Biochemist: The target is 50S ribosomal protein L17: MRKRKSGRKFGREKDQRNALMTHLAGALIANGKIRTTEAKARELRPYVERLITKARKGNLATRRDLGRSLTPRQVKVLVDDIAPKFTSRPGGYTRIIKLPSRKSDGAKQAIIELL

The starting nanobody, numbered sequentially along its chain, is: QVQLVETGGGLVQPGGSLRLSCTASGFSVYFYEMNWVRQAPGKGLEWLSGIKQFSGNTYYADSVKGRFTISRDNAKNTLYLQMNSLQPDDTAVYFCAKLAIIYDDSTGKPYERYYWGQGTQVTVSS

Folding the sequences together gives this model.
């Protein structure tokens, strides 16, 4: 068995994955609903639910923290419109709905949406 | 499963008022644009009014502006249409509609999907 090179996944892959999650979270905030792969939806759920949890505090420090990842408009929608509706909710803030596989390539699809 | 149930239709005299209700299940009316649409006998669909998700900004067709008022009660998950100064031309089946805007990651673009109720009849007649 040949040894494989390692170390090509440091830093940049984490930054690229964070950018993807930030992009999808922004789309979820803007539209309330995303169609994507099941894998991306499952990764997005904990990410966006952490953002909602931070947004429930709603203070200036929280807005600045969210602004490191989100645009000012996205922060406003998240803090002012989305998060207040979850203060009395006993469960999670999102739902994943599995869809039939994509016909072109068989990829497992899902919808992730705000509850 | 998404379900929309309209109630409150009926027979009313010209100049009268009526309040339609649309109770939603399977989703929160707060997160989606909600609309009222009607279909008069032998005619196509006419959009009447909408209320935006989150902010709740309201919009009206010119034909009903000033007479009809859209509102919602997020706690009851219910959409309303208050109709005043009703005329015979307002006779129609009235539908509640959910507009879902879905971001499709594979295309990078949003698309629209409408969900409809069964409608409620409003008849304005002497």

Structural biologist: All the structures here, and the effect of every substitution, come from computational prediction rather than measurement.

Biochemist: What does Q53→R do in the binder's CDR2?

Structural biologist: It is predicted to improve binding. The glutamine only grazes target A30, whereas arginine hydrogen-bonds to the backbone of target I29 and A30, probably helped by its reach and multiple donors. In the binder's CDR1, Y32 gains packing against target G32, while Y30 and Y32 lose hydrogen bonds to target D81 and E113, respectively. This mutant becomes the running best.

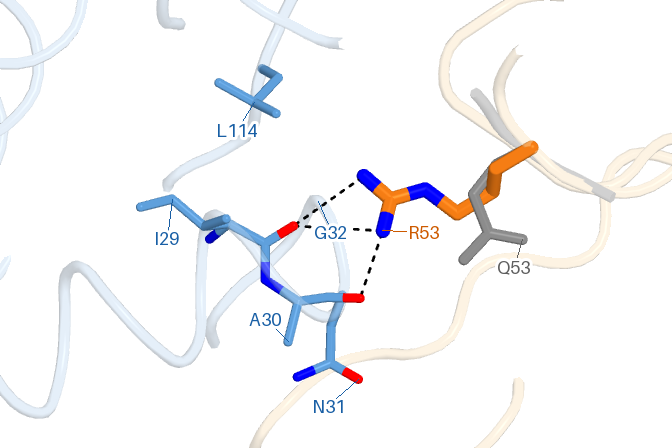
Q53→R near target I29, A30 and N31, with the old side chain in gray, the new one in orange and target residues in blue. Only one of the repeated predictions is pictured each time, with dashes for its possible hydrogen bonds; only those that persist from model to model count as bonds in the text.

Biochemist: With R53 in place, what about its neighbor, F54→G?

Structural biologist: Predicted affinity is far lower. The phenylalanine rests against target V77, D81 and I82, a partly hydrophobic patch of helix. Glycine has no side chain to cover it, which may be why this mutant cannot be placed reliably on the target.

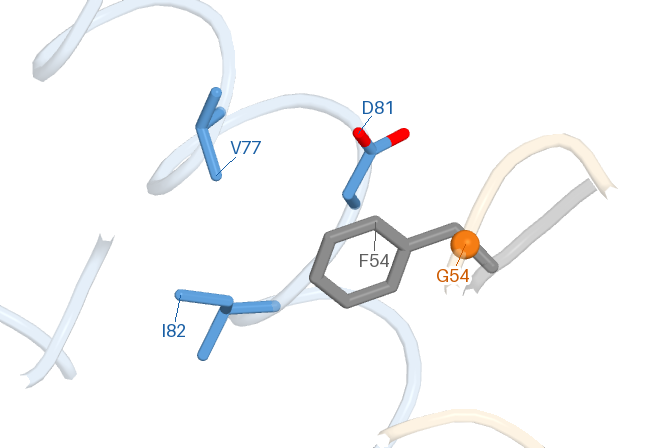
F54→G beside target V77, D81 and I82.

Biochemist: And F54→L, together with G108→N in CDR3?

Structural biologist: Predicted binding is about the same, so neither is kept. Leucine holds on to target D81 and I82 but loses V77, and the asparagine just brushes target H23. Binder Y30 and Y32 return to their starting hydrogen bonds. A smaller hydrophobic residue seems acceptable at 54, at least in this pairing.

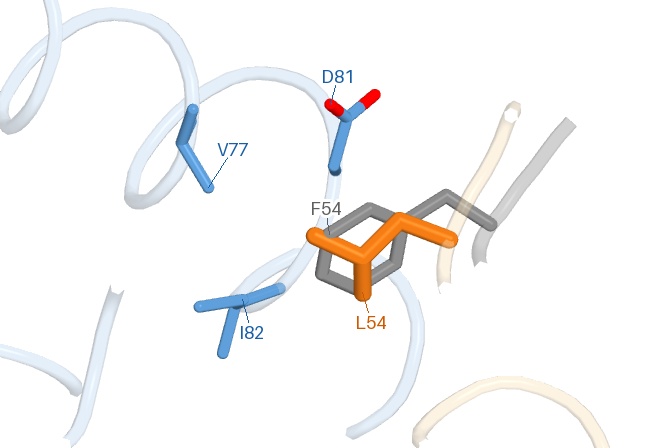
F54→L beside target V77, D81 and I82.

Biochemist: How does I101→E in CDR3 fare?

Structural biologist: It leaves predicted affinity essentially unchanged. Isoleucine lies against target N31, while glutamate makes only glancing contact with target N31 and K33. No salt bridge to that lysine appears, so a nearby opposite charge does not guarantee a gain. The running best keeps I101.

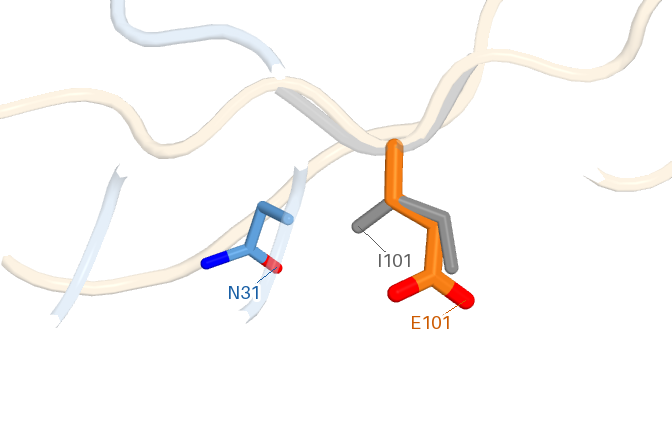
I101→E next to target N31.

Biochemist: What happens with F54→K in CDR2?

Structural biologist: The mutant is expected to be a much weaker binder, and it has no dependable bound arrangement. Lysine could in principle pair with target D81, but the phenylalanine also covers target V77 and I82. Taken with glycine and leucine, this suggests that the site favors nonpolar bulk.

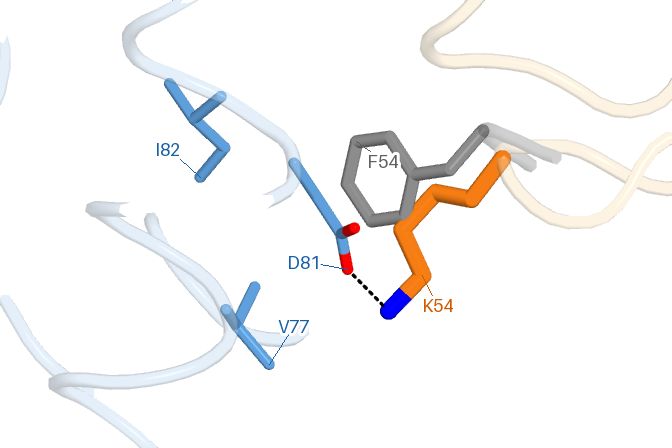
F54→K beside target V77, D81 and I82.

Biochemist: In CDR1, what is the effect of S28→T?

Structural biologist: It is predicted to boost binding. Serine hardly reaches target L115, but threonine hydrogen-bonds to that residue's backbone and packs against target K85. The extra methyl group plausibly adds contact surface while helping to orient the hydroxyl. T28 joins R53 in the running best.

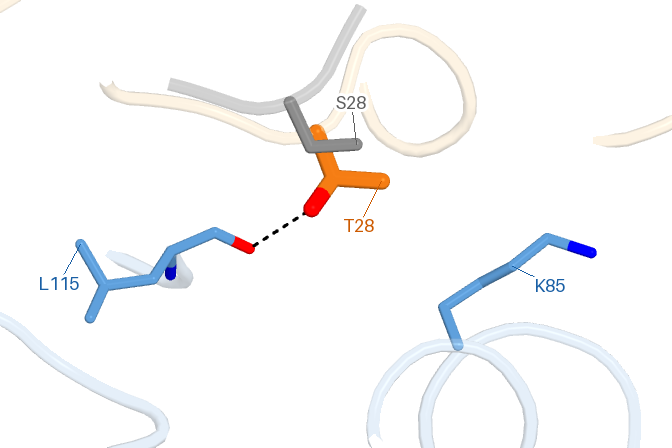
S28→T with target K85 and L115.

Biochemist: Suppose F54→L is now combined with I101→T.

Structural biologist: That mutant is a better predicted binder, and both substitutions are carried forward. Leucine packs only against target D81, giving up V77 and I82. Threonine settles against target N31, which the isoleucine only skims in this background. That closer fit may help, but neither substitution is seen alone, so the credit belongs to the pair.

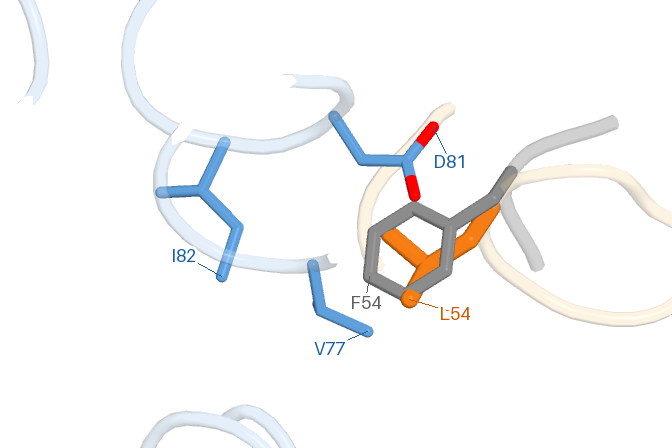
F54→L with target V77, D81 and I82.

Biochemist: What about Y30→F and Y32→H together in CDR1?

Structural biologist: They are predicted to impair binding, so both tyrosines stay. Phenylalanine still lies against target D81 and K85 but loses the hydrogen bond to D81. Histidine keeps contact with target K33, yet loses the packing on G32 and the hydrogen bonds to the target backbone at G32 and L114. Binder T28, Y111 and Y115 also lose contacts, although Y103 gains one. The missing tyrosine hydroxyls are a likely cause, but their contributions cannot be separated.

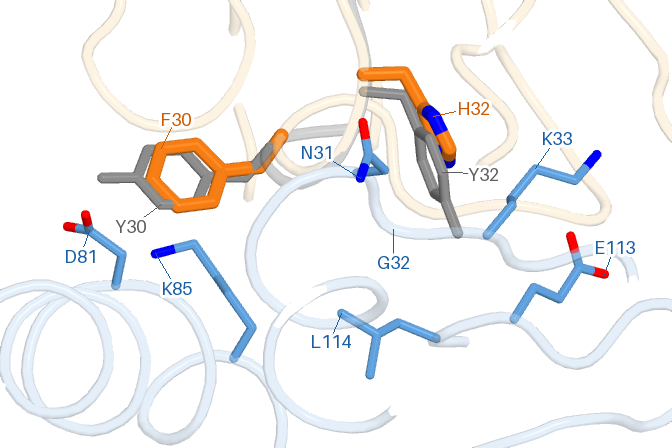
Y30→F and Y32→H among target G32, K33, D81, K85 and L114.

Biochemist: How does N57→S in CDR2 compare?

Structural biologist: Predicted binding is much the same. Neither asparagine nor serine makes a consistent contact with the target, so there appears to be little to gain or lose. The running best retains N57.

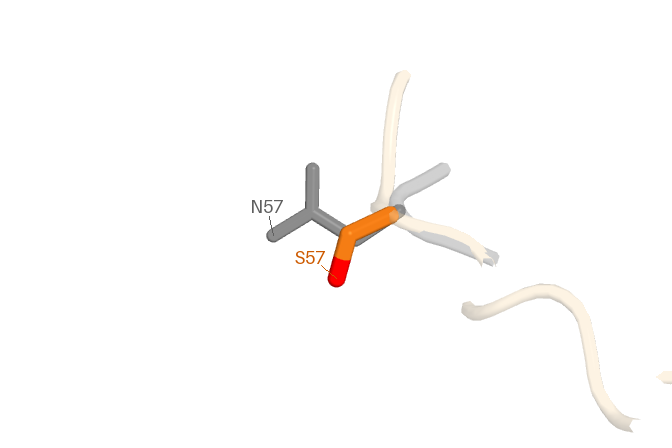
N57→S, with no target residue close enough to be drawn.

Biochemist: And A100→R in CDR3?

Structural biologist: It is predicted to diminish binding sharply. Alanine sits against target K33. Arginine still touches that lysine but brings a positive charge close to it, and binder Y115 loses its hydrogen bond to the same residue. Repulsion, perhaps with crowding, is the likely explanation, and A100 stays.

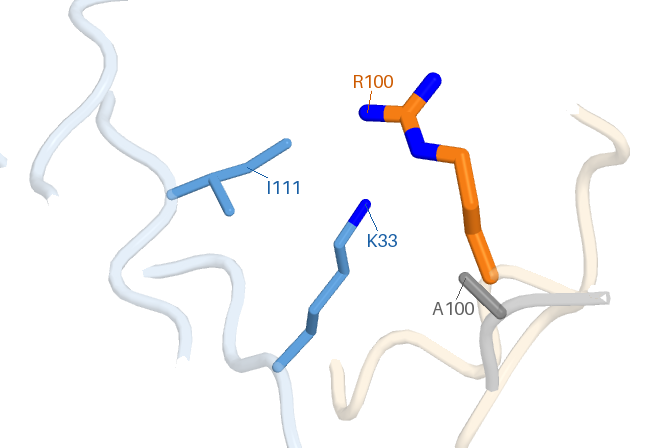
A100→R near target K33 and I111.

Biochemist: What comes of pairing T28→A in CDR1 with T101→F in CDR3?

Structural biologist: The result is a poorer predicted binder, so both threonines remain. Alanine gives up the packing against target K85 and the hydrogen bond to the L115 backbone. Phenylalanine, despite its size, only grazes target N31 and K33, where threonine fits against N31. Binder Y30 and Y32 rearrange their hydrogen bonds, and L54 picks up target I82. Either substitution, or both, could account for the decline.

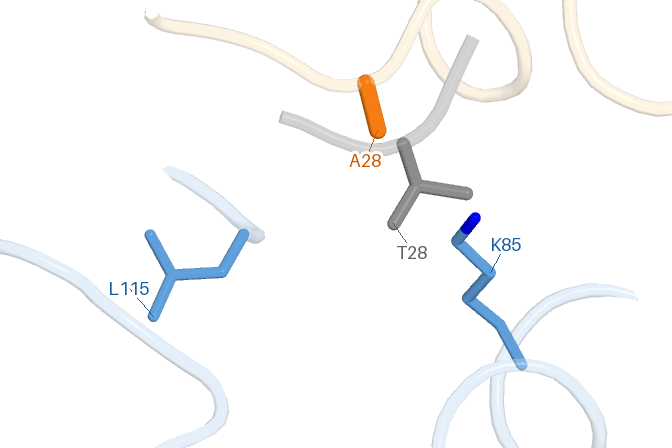
T28→A with target K85 and L115.

Biochemist: What does R53→G do in CDR2?

Structural biologist: Predicted affinity is much lower, and no trustworthy complex emerges. In the running best, arginine hydrogen-bonds to the backbone of target I29 and A30 and leans on N31. Glycine cannot supply those side-chain contacts and may also loosen the loop. This fits arginine's advantage over glutamine.

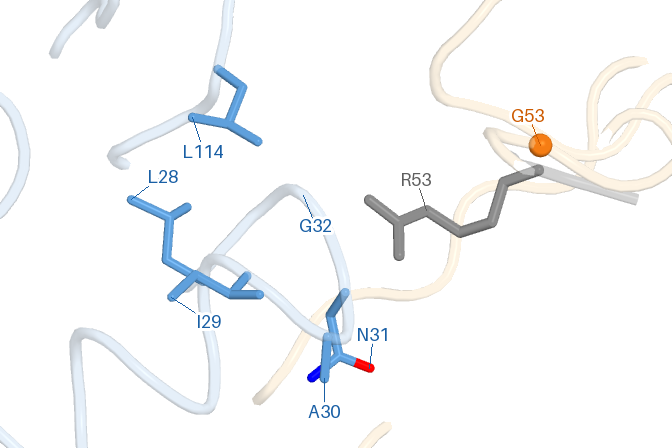
R53→G near target I29, A30 and N31.

Biochemist: How about D104→K with Y115→F, both in CDR3?

Structural biologist: That mutant is expected to be a far weaker binder, with a placement too uncertain to read contacts from. The aspartate lies at the edge of contact with target R35, so a lysine there might be repelled. Phenylalanine lacks the hydroxyl for the tyrosine's hydrogen bond to target K33. The pair cannot tell us which matters more, and neither is kept.

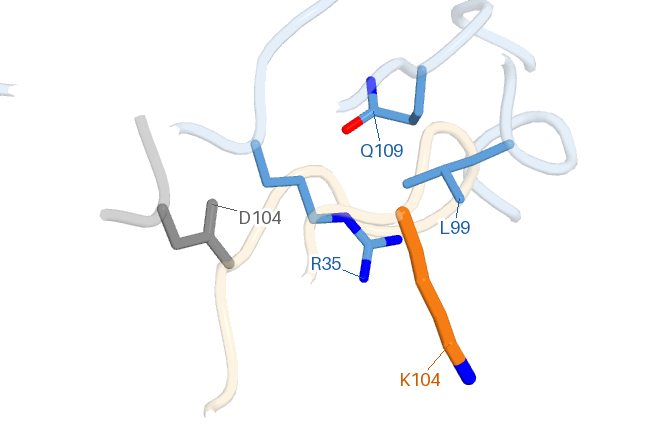
D104→K, laid onto the earlier design's pose, near target R35, L99 and Q109.

Biochemist: And D104→W by itself?

Structural biologist: It is predicted to impair binding severely, again without a reliable bound structure. Position 104 is therefore sensitive on its own, which its faint contact with target R35 does not really explain. Both replacements remove a negative charge near that arginine, and both might disturb the loop's shape, but those are inferences. D104 stays.

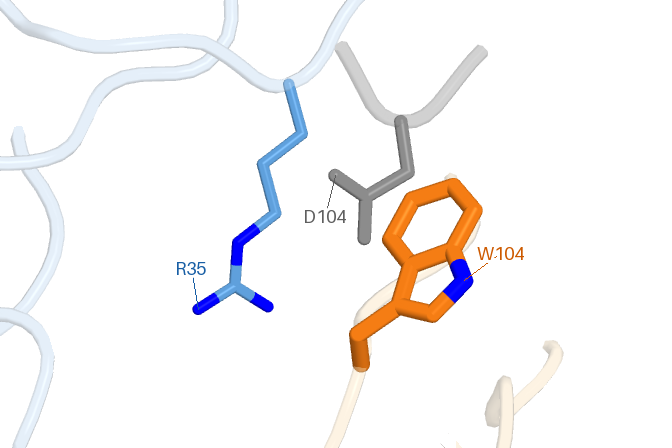
D104→W, laid onto the earlier design's pose, beside target R35.

Biochemist: In the same loop, what about I102→D?

Structural biologist: It gives a much poorer predicted binder and is set aside. Isoleucine lies along the target strand at K33, I34 and R35. Aspartate forms a salt bridge with K33 but loses the other two contacts. Binder Y103 also loses its backbone hydrogen bond with target K33, and binder Y115 its bond to that residue. One ion pair apparently cannot replace the packing and strand pairing.

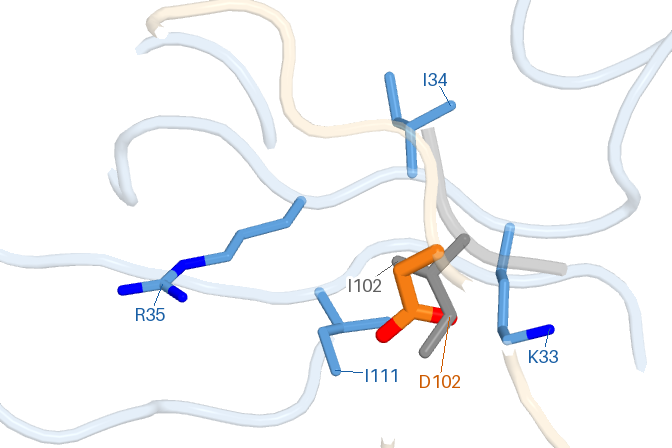
I102→D with target K33, I34, R35 and I111.

Biochemist: What is the effect of K98→M, at the base of CDR3?

Structural biologist: Predicted affinity is higher, and M98 enters the running best. The binder's lysine puts a positive charge close to target K33, whereas methionine is similarly long but neutral and packs against it. Relief of repulsion would fit the result with arginine at 100. Binder Y115 loses its hydrogen bond to target K33 here too, so that bond appears dispensable.

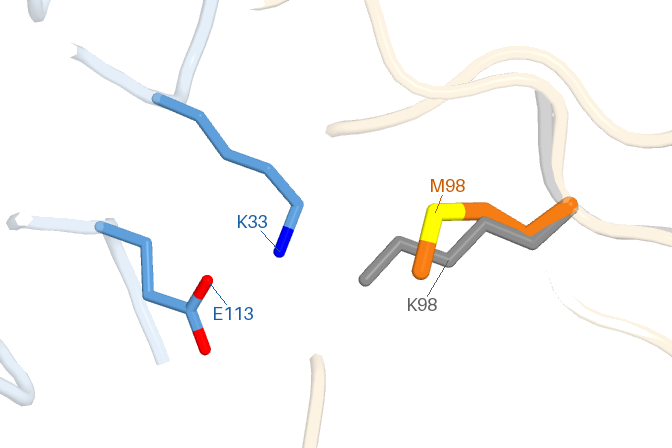
K98→M near target K33 and E113.

Biochemist: How does Y103→W in CDR3 fare?

Structural biologist: Predicted binding is about level, so tyrosine stays. Tryptophan preserves the packing against target A27, N31 and I34, and the backbone hydrogen bonds with K33 and R35. It trades a hydrogen bond to target H23 for packing against H23 and L24, seemingly an even exchange.

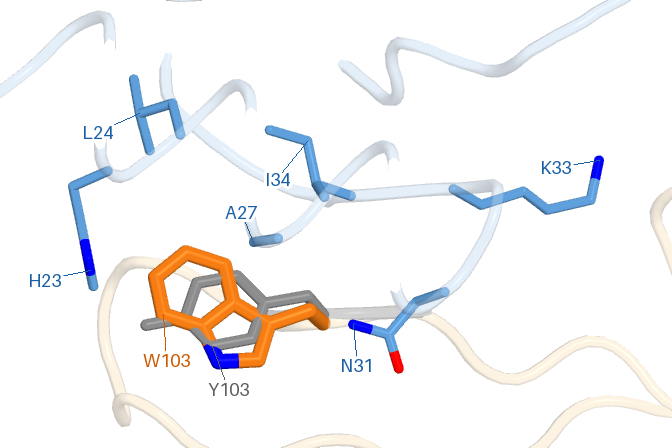
Y103→W among target H23, L24, A27, N31 and I34.

Biochemist: And F31→L in CDR1 with Y103→G?

Structural biologist: Together they are predicted to diminish binding greatly. Leucine keeps target I82 and F86 but loses K85, L114 and L115. Glycine retains the backbone pairing with target K33 and R35 but none of the tyrosine's side-chain contacts. A new salt bridge between binder D104 and target R35 does not compensate. Lost aromatic packing is the probable cause, though the cost cannot be assigned to either position alone.

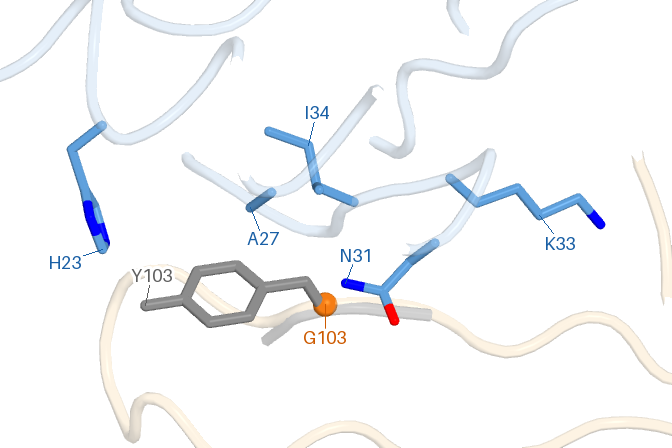
Y103→G among target H23, A27, N31, K33 and I34.

Biochemist: Which design comes out best overall?

Structural biologist: The one carrying S28→T, Q53→R, F54→L, K98→M and I101→T, which is expected to be a far stronger binder than the start. Its sequence is: QVQLVETGGGLVQPGGSLRLSCTASGFTVYFYEMNWVRQAPGKGLEWLSGIKRLSGNTYYADSVKGRFTISRDNAKNTLYLQMNSLQPDDTAVYFCAMLATIYDDSTGKPYERYYWGQGTQVTVSS

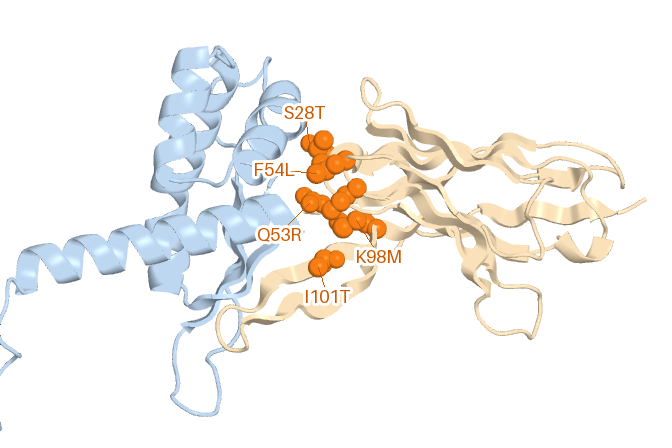
The whole final complex, with the target in pale blue, the binder in pale orange and the side chains that differ from the start as orange spheres.

Biochemist: So what does this target want from a binder?

Structural biologist: The predictions favor a CDR3 that pairs with the target strand at K33 and R35 through the backbone of binder Y103 and D105, with D105 also forming a salt bridge to target K40. They favor hydrophobic isoleucine at 102, a large aromatic at 103 and aspartate at 104. Beside target K33, they prefer neutral residues, methionine at 98 and alanine at 100.

In CDR2, they favor arginine at 53 to reach the target backbone, and leucine or phenylalanine at 54 against the helix. In CDR1, threonine at 28 is preferred. The case for binder Y30, F31, Y32 and T101 rests on their contacts and on paired substitutions, so it is less certain.

The predictions argue against positive charge near target K33, glycine at 53 or 54, lysine at 54, tryptophan at 104, and trading the hydrophobic packing at 102 for a salt bridge.